# Side-chain changes in a nanobody against a Clostridium DUF1659 protein

A phenylalanine, the only aromatic residue of the site, sits on a strand beside a largely aliphatic helix face. It belongs to our target, a DUF1659 domain-containing protein from Clostridium, and the binder is a 119-residue nanobody. Every structure and outcome here comes from computation, with nothing measured at the bench.

Target sequence: MTESILTRISLEVEYKAGLDKEGKDVFKKQSFIGIKEDASDEALCIIGNSIGDVLDTQIYRVSKGLKYELINL

Starting nanobody: QLQLVESGGGLVQPGGSLRLSCEASGFISSIYATYWYRQAPGKQRELVAFILSDGTKMYADSVKGRFTISRDNAKNTVYLQMNSLRPEDTAIYYCAKLPSLDPDAPIYWGKGTPVTVSS

In silico complex, binder last:
């Protein structure tokens, strides 16, 4: 019997970090772990965008990542 | 008005430890989140960790397992315990506080505490 176990929730923010030599947008990402399973998506989105203010940059995307471990019982 | 004061920075060898403190020097009606971020000379700011009012703690991948954020509500102080320090952790460390999820609420800013990790 195989079960999937949620082992990690992460918050990822993506922001513009300038232009490359060809004038195209360069994006950078930062990921944070330790999010509780019951955190609301609305609060996470607000927190992710507030990180833009802390970093003095524009946030282009806020994502929640879920990682599962597959185990046999 | 409200001032955040970081302390605990200094010079330390690689592998060493420091504990940073972020204290508020005024009245704060509520705090939803406290952030630690850092900036090395010539580099962009990097968010290191944050703690939410419900106790949720979040860490950047670069520091997970080495740094621990914590809060003492009685003292209105947030700590950053930094272990296994590396030269790339050298930066000025700042705290910031988000008082609420109201989009018009102002962020409170600290003045910074320098950390140098050098052999």
């Amino acid at each position: 019997m195989t079960e999937s176990i949620l082992t990690r929730i992460s918050l990822e923010v993506e922001y513009k970090a300038g232009l490359d030599k060809e004038g195209k947008d360069v994006f950078k990402k930062q990921s944070f772990i330790g999010i509780k399973e019951d955190a609301s998506d609305e609060a996470l989105c607000i927190i992710g965008n507030s990180i833009g203010d802390v970093l003095d940059t524009q946030i282009y995307r806020v994502s929640k990542g879920l990682k599962y471990e597959l185990i046999n019982l | 008005q409200l001032q955040l004061v970081e302390s605990g920075g200094g010079l330390v060898q690689p592998g060493g430890s420091l504990r940073l403190s972020c204290e508020a020097s005024g009245f704060i009606s509520s705090i939803y989140a406290t952030y630690w971020y850092r900036q090395a000379p010539g580099k962009q700011r990097e968010l290191v960790a944050f703690i939410l009012s419900d106790g949720t703690k979040m860490y950047a991948d670069s520091v997970k397992g080495r740094f621990t954020i914590s809060r003492d509500n009685a003292k209105n102080t947030v700590y950053l315990q930094m272990n296994s320090l590396r030269p790339e952790d050298t930066a000025i460390y700042y705290c910031a506080k988000l008082p609420s999820l109201d989009p018009d609420a102002p962020i409170y800013w600290g003045k910074g505490t320098p950390v140098t990790v050098s052999s």

Numbering runs sequentially along each chain and follows no antibody scheme. At the start, the binder's Leu47, Phe50 and Met58 gather around that phenylalanine, target Phe32. Binder Tyr32, Phe50 and Leu52 meet Ile47 on the target helix, while binder Tyr35, Tyr37 and Trp109 lie against target Val54. Each variant is built on the best design so far, the incumbent, and compared with it.

1. K57Q+M58L+I107Y changes two CDR2 residues and one in CDR3. Lys57 grazes target Ile33 and Gly34, Met58 rests on target Phe32 and Ile35, and Ile107 meets target Asp53. The modelled interface is plausibly more stable afterwards, and this variant becomes the incumbent. Leu58 adds target Gly34, Tyr107 reaches target Ser50 and hydrogen-bonds to Asp53, and Gln57 stays peripheral. A branched leucine may fit the strand more closely, but the changes arrive together and none can yet take the credit.

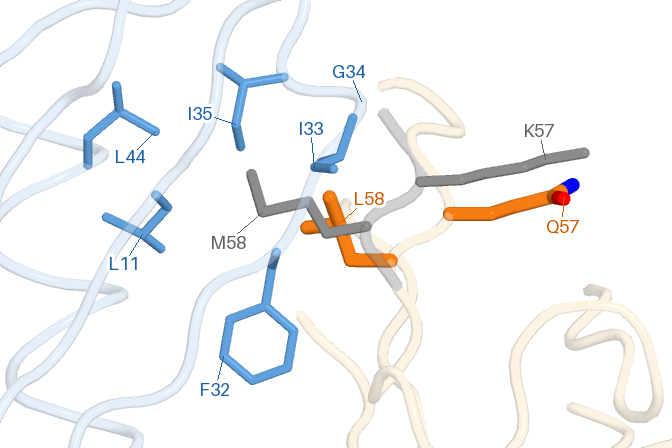
M58L and K57Q near target Phe32, Ile33, Gly34 and Ile35, with old side chains gray, new ones orange and target residues blue. Here and below, any dashes link polar atoms that lie close in one sampled model; only those that persist from model to model count as bonds in the text.

2. Y35W replaces the CDR1 tyrosine that hydrogen-bonds to target Ser50 and leans on Val54. The binder is predicted to underperform the incumbent. Tryptophan keeps target Val54 and adds Ile47, but the hydrogen bond disappears, and binder Leu58 leaves target Gly34. The larger ring probably cannot make up for the missing hydroxyl.

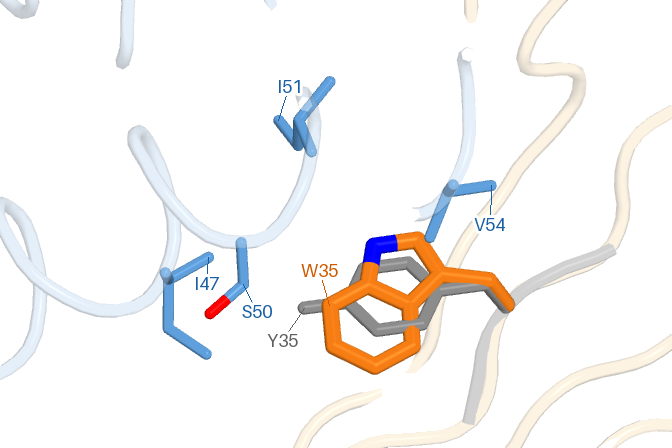
Y35W beside target Ile47, Ser50, Ile51 and Val54.

3. T56Y alters a CDR2 threonine that only brushes the target loop from Gly34 to Lys36. If the binder takes this on, its predicted engagement is severely impaired. No reliable pose emerges, so there are no new contacts to read. I suspect the threonine lies too near the loop to leave room for a ring.

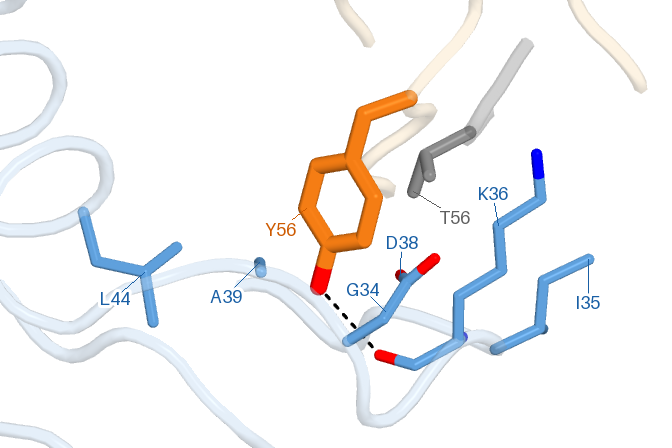
T56Y by the target loop around Gly34, Ile35 and Lys36.

4. I28T+L52F+Y107I involves Ile28, which has no lasting target contact, Leu52 on target Ile47, and Tyr107 on target Ser50 and Asp53. The expectation is that binding stays about unchanged, so the incumbent remains. Phe52 adds target Ile35, Ile107 keeps only its packing against target Asp53, and Thr28 stays clear. Binder Phe50 meanwhile loses target Ile51. Gains and losses may be cancelling.

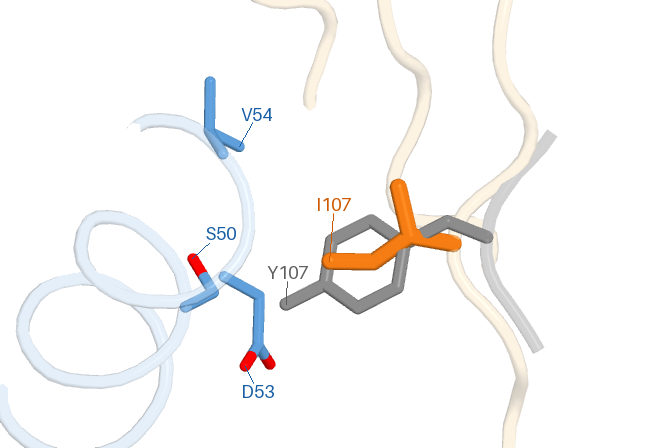
Y107I beside target Ser50, Asp53 and Val54.

5. D54W removes a CDR2 aspartate that hydrogen-bonds through its backbone to target Lys36 and sits near the like charge of target Asp38. With this change, the complex is predicted to be much less stable. Trp54 finds no steady partner and the backbone bond is gone. Binder Leu58 also loses target Gly34, while binder Lys64 meets target Ile33 and nears the like-charged Arg8. The aspartate may support a loop shape that matters more than any repulsion it brings.

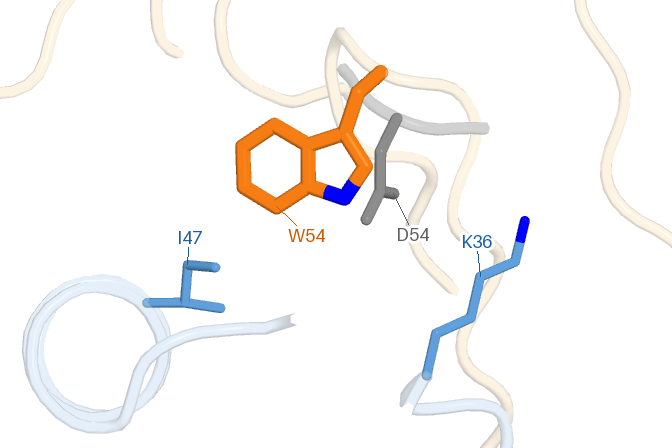
D54W with target Lys36 and Ile47.

6. Y32A+Y35F+D54Y changes Tyr32, which lies on target Ile47, along with Tyr35 and Asp54, the hydrogen-bond partners of target Ser50 and Lys36. In this variant the computed association is weaker than in the incumbent. Neither Ala32 nor Tyr54 holds a contact. Phe35 touches target Ile47 and Val54 but has no hydroxyl to offer. Binder Leu101 picks up target Ile47, and binder Lys64 target Ile33. The lost hydrogen bonds are a plausible cause, though the blame cannot be divided.

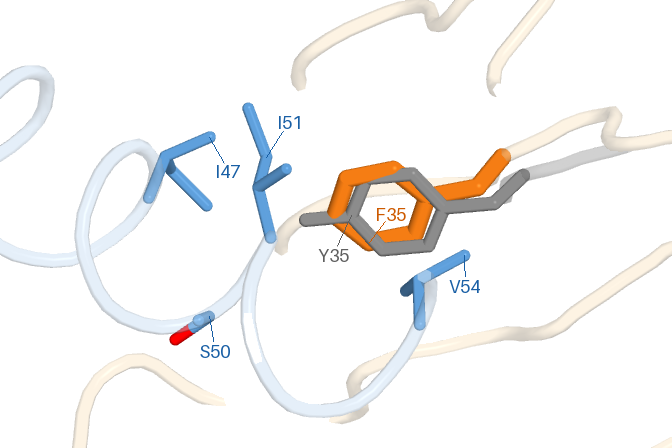
Y35F against target Ile47, Ser50, Ile51 and Val54.

7. Y35M puts a flexible chain in place of the ring that meets target Ser50 and Val54. The modelled interface is plausibly far less stable. Methionine merely skims those residues, and binder Lys64 again settles on target Ile33. Hydrophobic character alone seems insufficient here without the rigid ring and its polar tip.

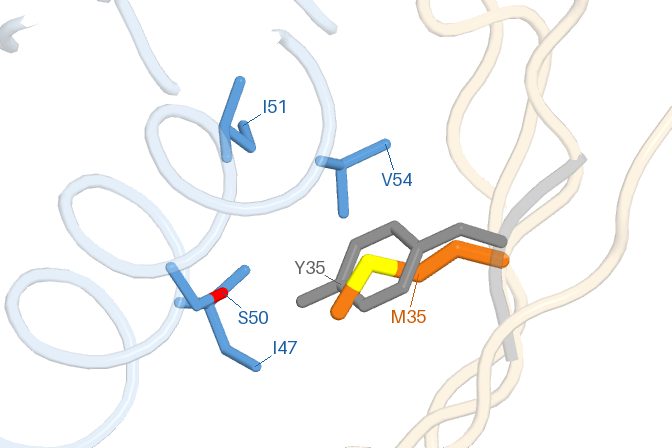
Y35M facing target Ile47, Ser50, Ile51 and Val54.

8. L101V shortens the CDR3 leucine covering target Ala43 and Ile46. In the prediction, this binder falls short of the incumbent. Valine retains target Ile46 but not Ala43, and binder Leu58 slips from target Gly34. Leucine's extra reach probably lets it span that turn of the helix.

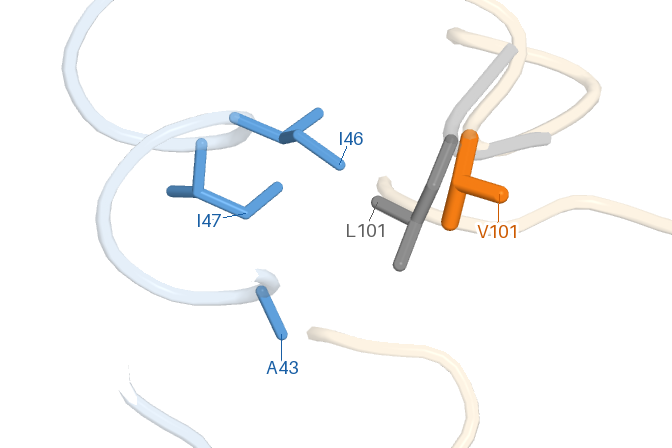
L101V near target Ala43, Ile46 and Ile47.

9. Y107I, now on its own, replaces the tyrosine that touches target Ser50 and hydrogen-bonds to Asp53. Engagement is predicted to be enhanced, and the variant becomes the incumbent. Ile107 simply lies against target Asp53, so the contacts do not explain the gain. Since this restores the starting residue, the first variant's advantage evidently comes from K57Q+M58L, the pair still carried forward.

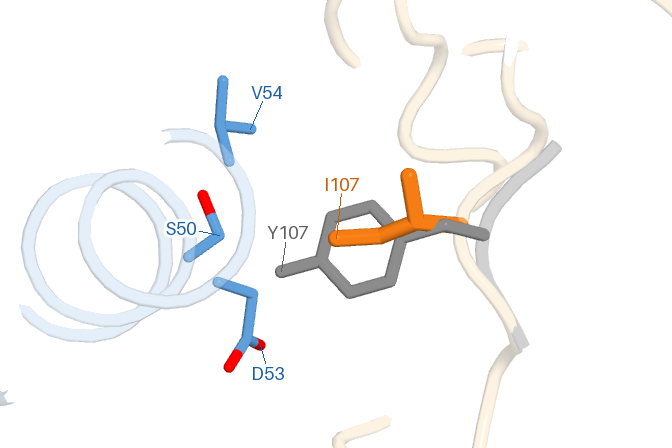
Y107I alongside target Ser50, Asp53 and Val54.

10. I28T+Q57R+L58M changes the non-contacting Ile28, Gln57 at the edge of target Ile33, and Leu58 on target Phe32, Gly34 and Ile35. The expectation is that it weakens binding greatly. Met58 loses target Gly34, Arg57 only grazes target Ile33 and Gly34, and Thr28 remains out of contact. Binder Phe50 gains target Ile47, and binder Lys64 target Ile33. A poorer fit at position 58 would agree with the first variant, but nothing isolates it, and these small shifts hardly account for so large a drop.

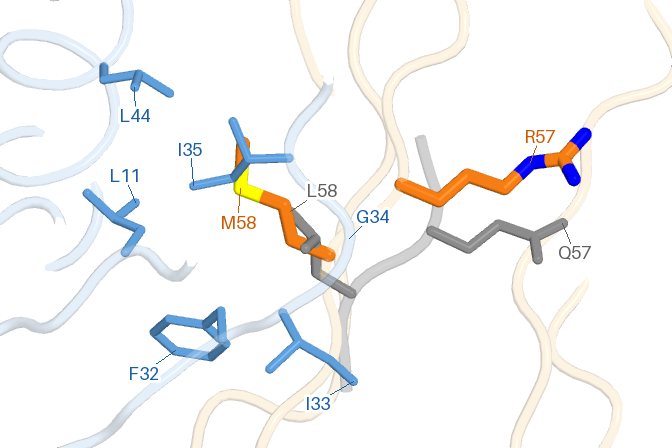
L58M and Q57R along target Phe32, Ile33, Gly34 and Ile35.

11. Y32I exchanges the CDR1 ring on target Ile47 for a branched aliphatic side chain. The complex is predicted to be more stable, and Y32I joins K57Q+M58L in the incumbent. Ile32 keeps the same partner, and the differences appear elsewhere. Binder Tyr35 moves its hydrogen bond from target Ser50 to the backbone of target Ile47 and gains Ile51, while binder Leu47 reaches target Leu55. The smaller residue may let the helix seat more closely.

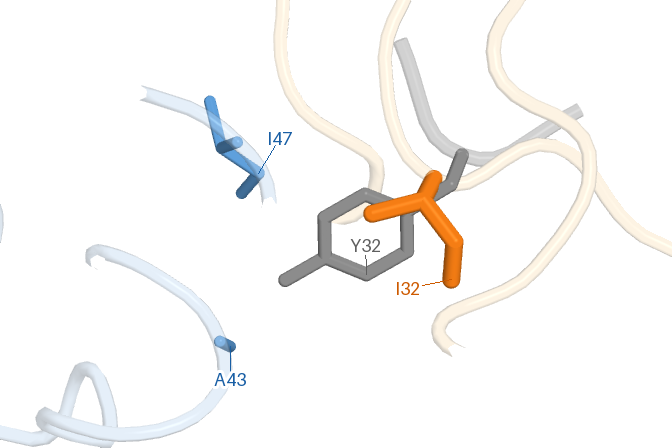
Y32I next to target Ala43 and Ile47.

12. F50H alters the CDR2 ring that bridges target Leu11 and Phe32 on the strands and Ile47 and Ile51 on the helix. The computed association is far weaker than the incumbent's. The binder can no longer be placed with confidence. Most likely a polar imidazole is costly to bury among these nonpolar side chains.

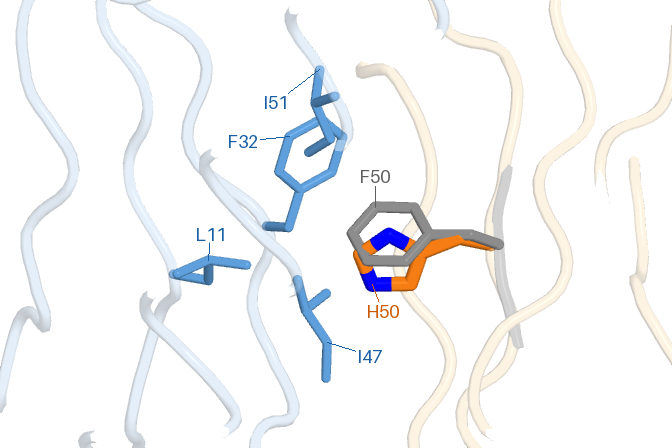
F50H laid onto the earlier design's pose, amid target Leu11, Phe32, Ile47 and Ile51.

13. T56I keeps the branching of the threonine that skirts target Gly34, Ile35 and Lys36, but trades its hydroxyl for an ethyl group. The modelled interface is plausibly much less stable. Ile56 presses on target Lys36, and binder Asp54 loses both its backbone bond and its packing there. Binder Phe50 loses target Leu11, and binder Tyr35 bonds to target Ser50 again. Together with T56Y, this suggests that a small polar residue lets CDR2 lie properly against the loop.

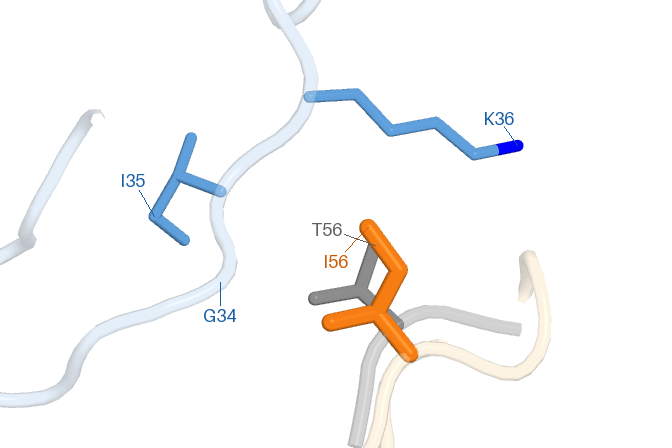
T56I beside target Gly34, Ile35 and Lys36.

14. Y35S keeps a hydroxyl but removes the ring of the tyrosine now bonded to the backbone of target Ile47 and resting on Ile51 and Val54. This binder is predicted to underperform the incumbent by a wide margin. Its pose is too uncertain to interpret. Serine is presumably too short to reach the helix, and the substitutions at this position collectively point to a need for both ring and hydroxyl.

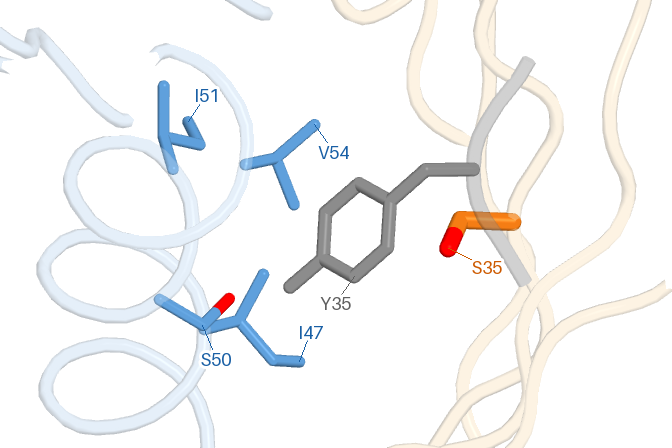
Y35S opposite target Ile47, Ser50, Ile51 and Val54.

15. L58Y sets an aromatic ring where leucine covers target Phe32, Gly34 and Ile35. Predicted engagement is strongly impaired. Tyr58 keeps only target Phe32. Binder Tyr35 gives up target Ile51 and the Ile47 backbone for Ser50, and binder Leu47 loses target Leu55. The ring seems to fit the strand poorly and to undo the seating that came with Y32I.

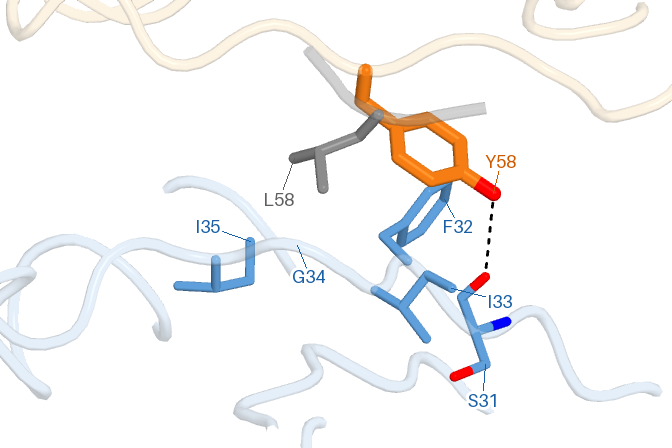
L58Y along the target from Ser31 to Ile35.

16. T34S+Q57I+L58Y combines that same replacement of Leu58 with changes at Thr34, which has no stable contact, and Gln57, which brushes target Ile33. The expectation is that binding weakens sharply. Tyr58 again holds only target Phe32, while Ser34 and Ile57 add nothing. Binder Thr56 gains target Ile35, but binder Tyr35 shifts as before and binder Phe50 loses target Leu11. L58Y alone does comparable harm, so it is the likely cause.

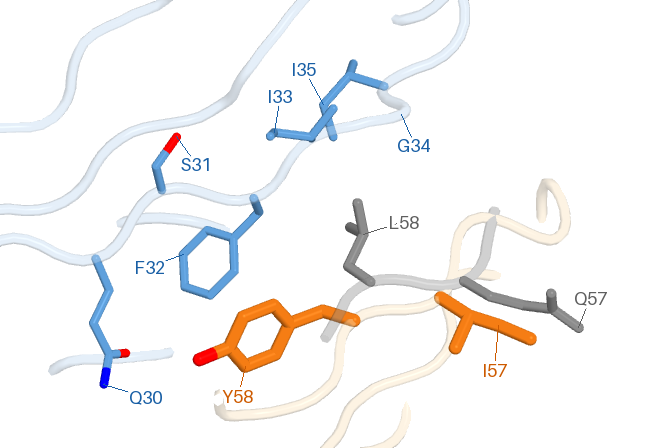
L58Y and Q57I along the target from Gln30 to Ile35.

17. Q57M changes only the glutamine at the fringe of target Ile33. The complex is predicted to be about as stable as before, and the incumbent keeps Gln57. Methionine makes the same glancing contact, so this side chain probably contributes little directly.

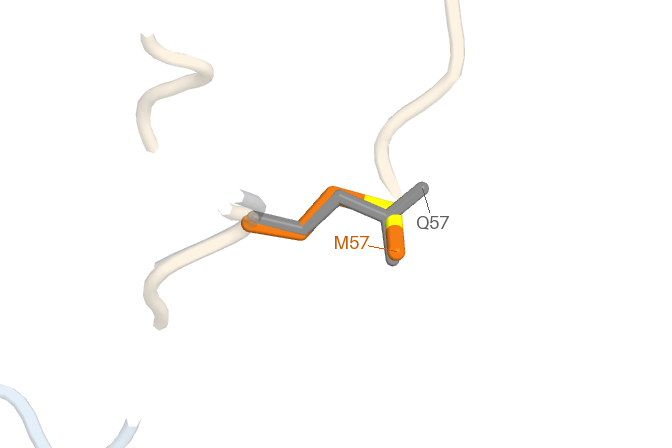
Q57M, with no target residue close enough to be drawn.

18. F50L+T56L+Q57Y changes Phe50, which lies among target Leu11, Phe32, Ile47 and Ile51, and also Thr56 and Gln57, which skim the target from Ile33 to Lys36. The computed association is much weaker than in the incumbent. Leu50 scarcely reaches target Phe32 and Ile51, Leu56 leans on target Gly34 and Ile35, and Tyr57 has no steady partner. Binder Asp54 loses its bond to target Lys36, and binder Tyr35 returns to target Ser50. An underfilled centre and a crowded loop would both fit the earlier variants, though they cannot be separated here.

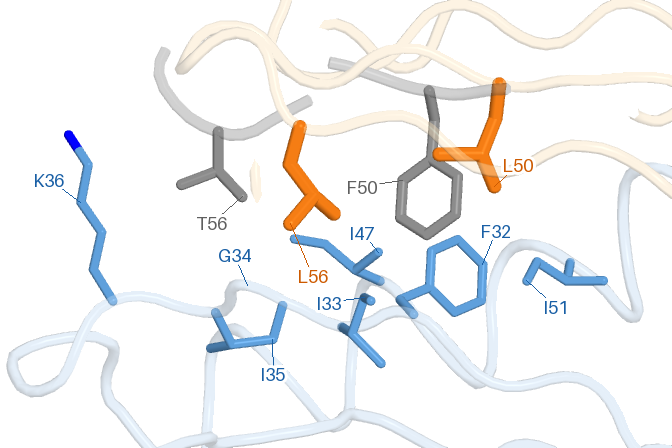
F50L and T56L with target Phe32 to Lys36, Ile47 and Ile51.

The best design overall is variant 11, which carries Y32I+K57Q+M58L relative to the start. It is predicted to bind far better than the starting nanobody, and its interface is modelled with confidence.

Final sequence: QLQLVESGGGLVQPGGSLRLSCEASGFISSIIATYWYRQAPGKQRELVAFILSDGTQLYADSVKGRFTISRDNAKNTVYLQMNSLRPEDTAIYYCAKLPSLDPDAPIYWGKGTPVTVSS

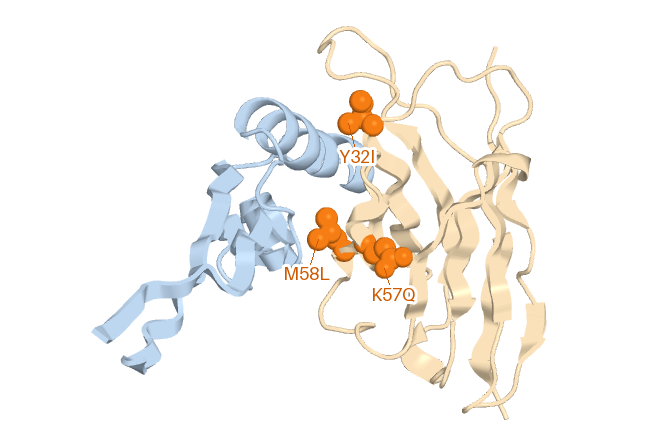
The whole final complex, with the target pale blue, the binder pale orange and the side chains from Y32I, K57Q and M58L as orange spheres.

The predictions favor a binder that covers the target's helix and neighboring strand with closely fitted hydrophobic side chains. At the centre they favor binder Phe50, bridging the two, and Tyr35, which lays its ring on the helix and hydrogen-bonds to it. Around these they prefer aliphatic residues: Ile32 on target Ile47, Leu58 on target Phe32, Gly34 and Ile35, Leu101 across target Ala43 and Ile46, and Ile107 at target Asp53. Beside the target's Lys36 loop they favor the binder's small polar Asp54 and Thr56, while position 57 accepts glutamine or methionine. Binder framework residues Tyr37, Arg45, Leu47 and Trp109 cover the helix end around target Val54 and Leu55, although no variant tests them.

The changes to avoid, on these predictions, are a polar or smaller residue at binder position 50, replacement of the tyrosine at 35, a shorter side chain at 101, and added bulk at 54, 56 or 58. On this surface an extra contact does not guarantee a gain, and a residue that hardly meets the target can still be very hard to replace.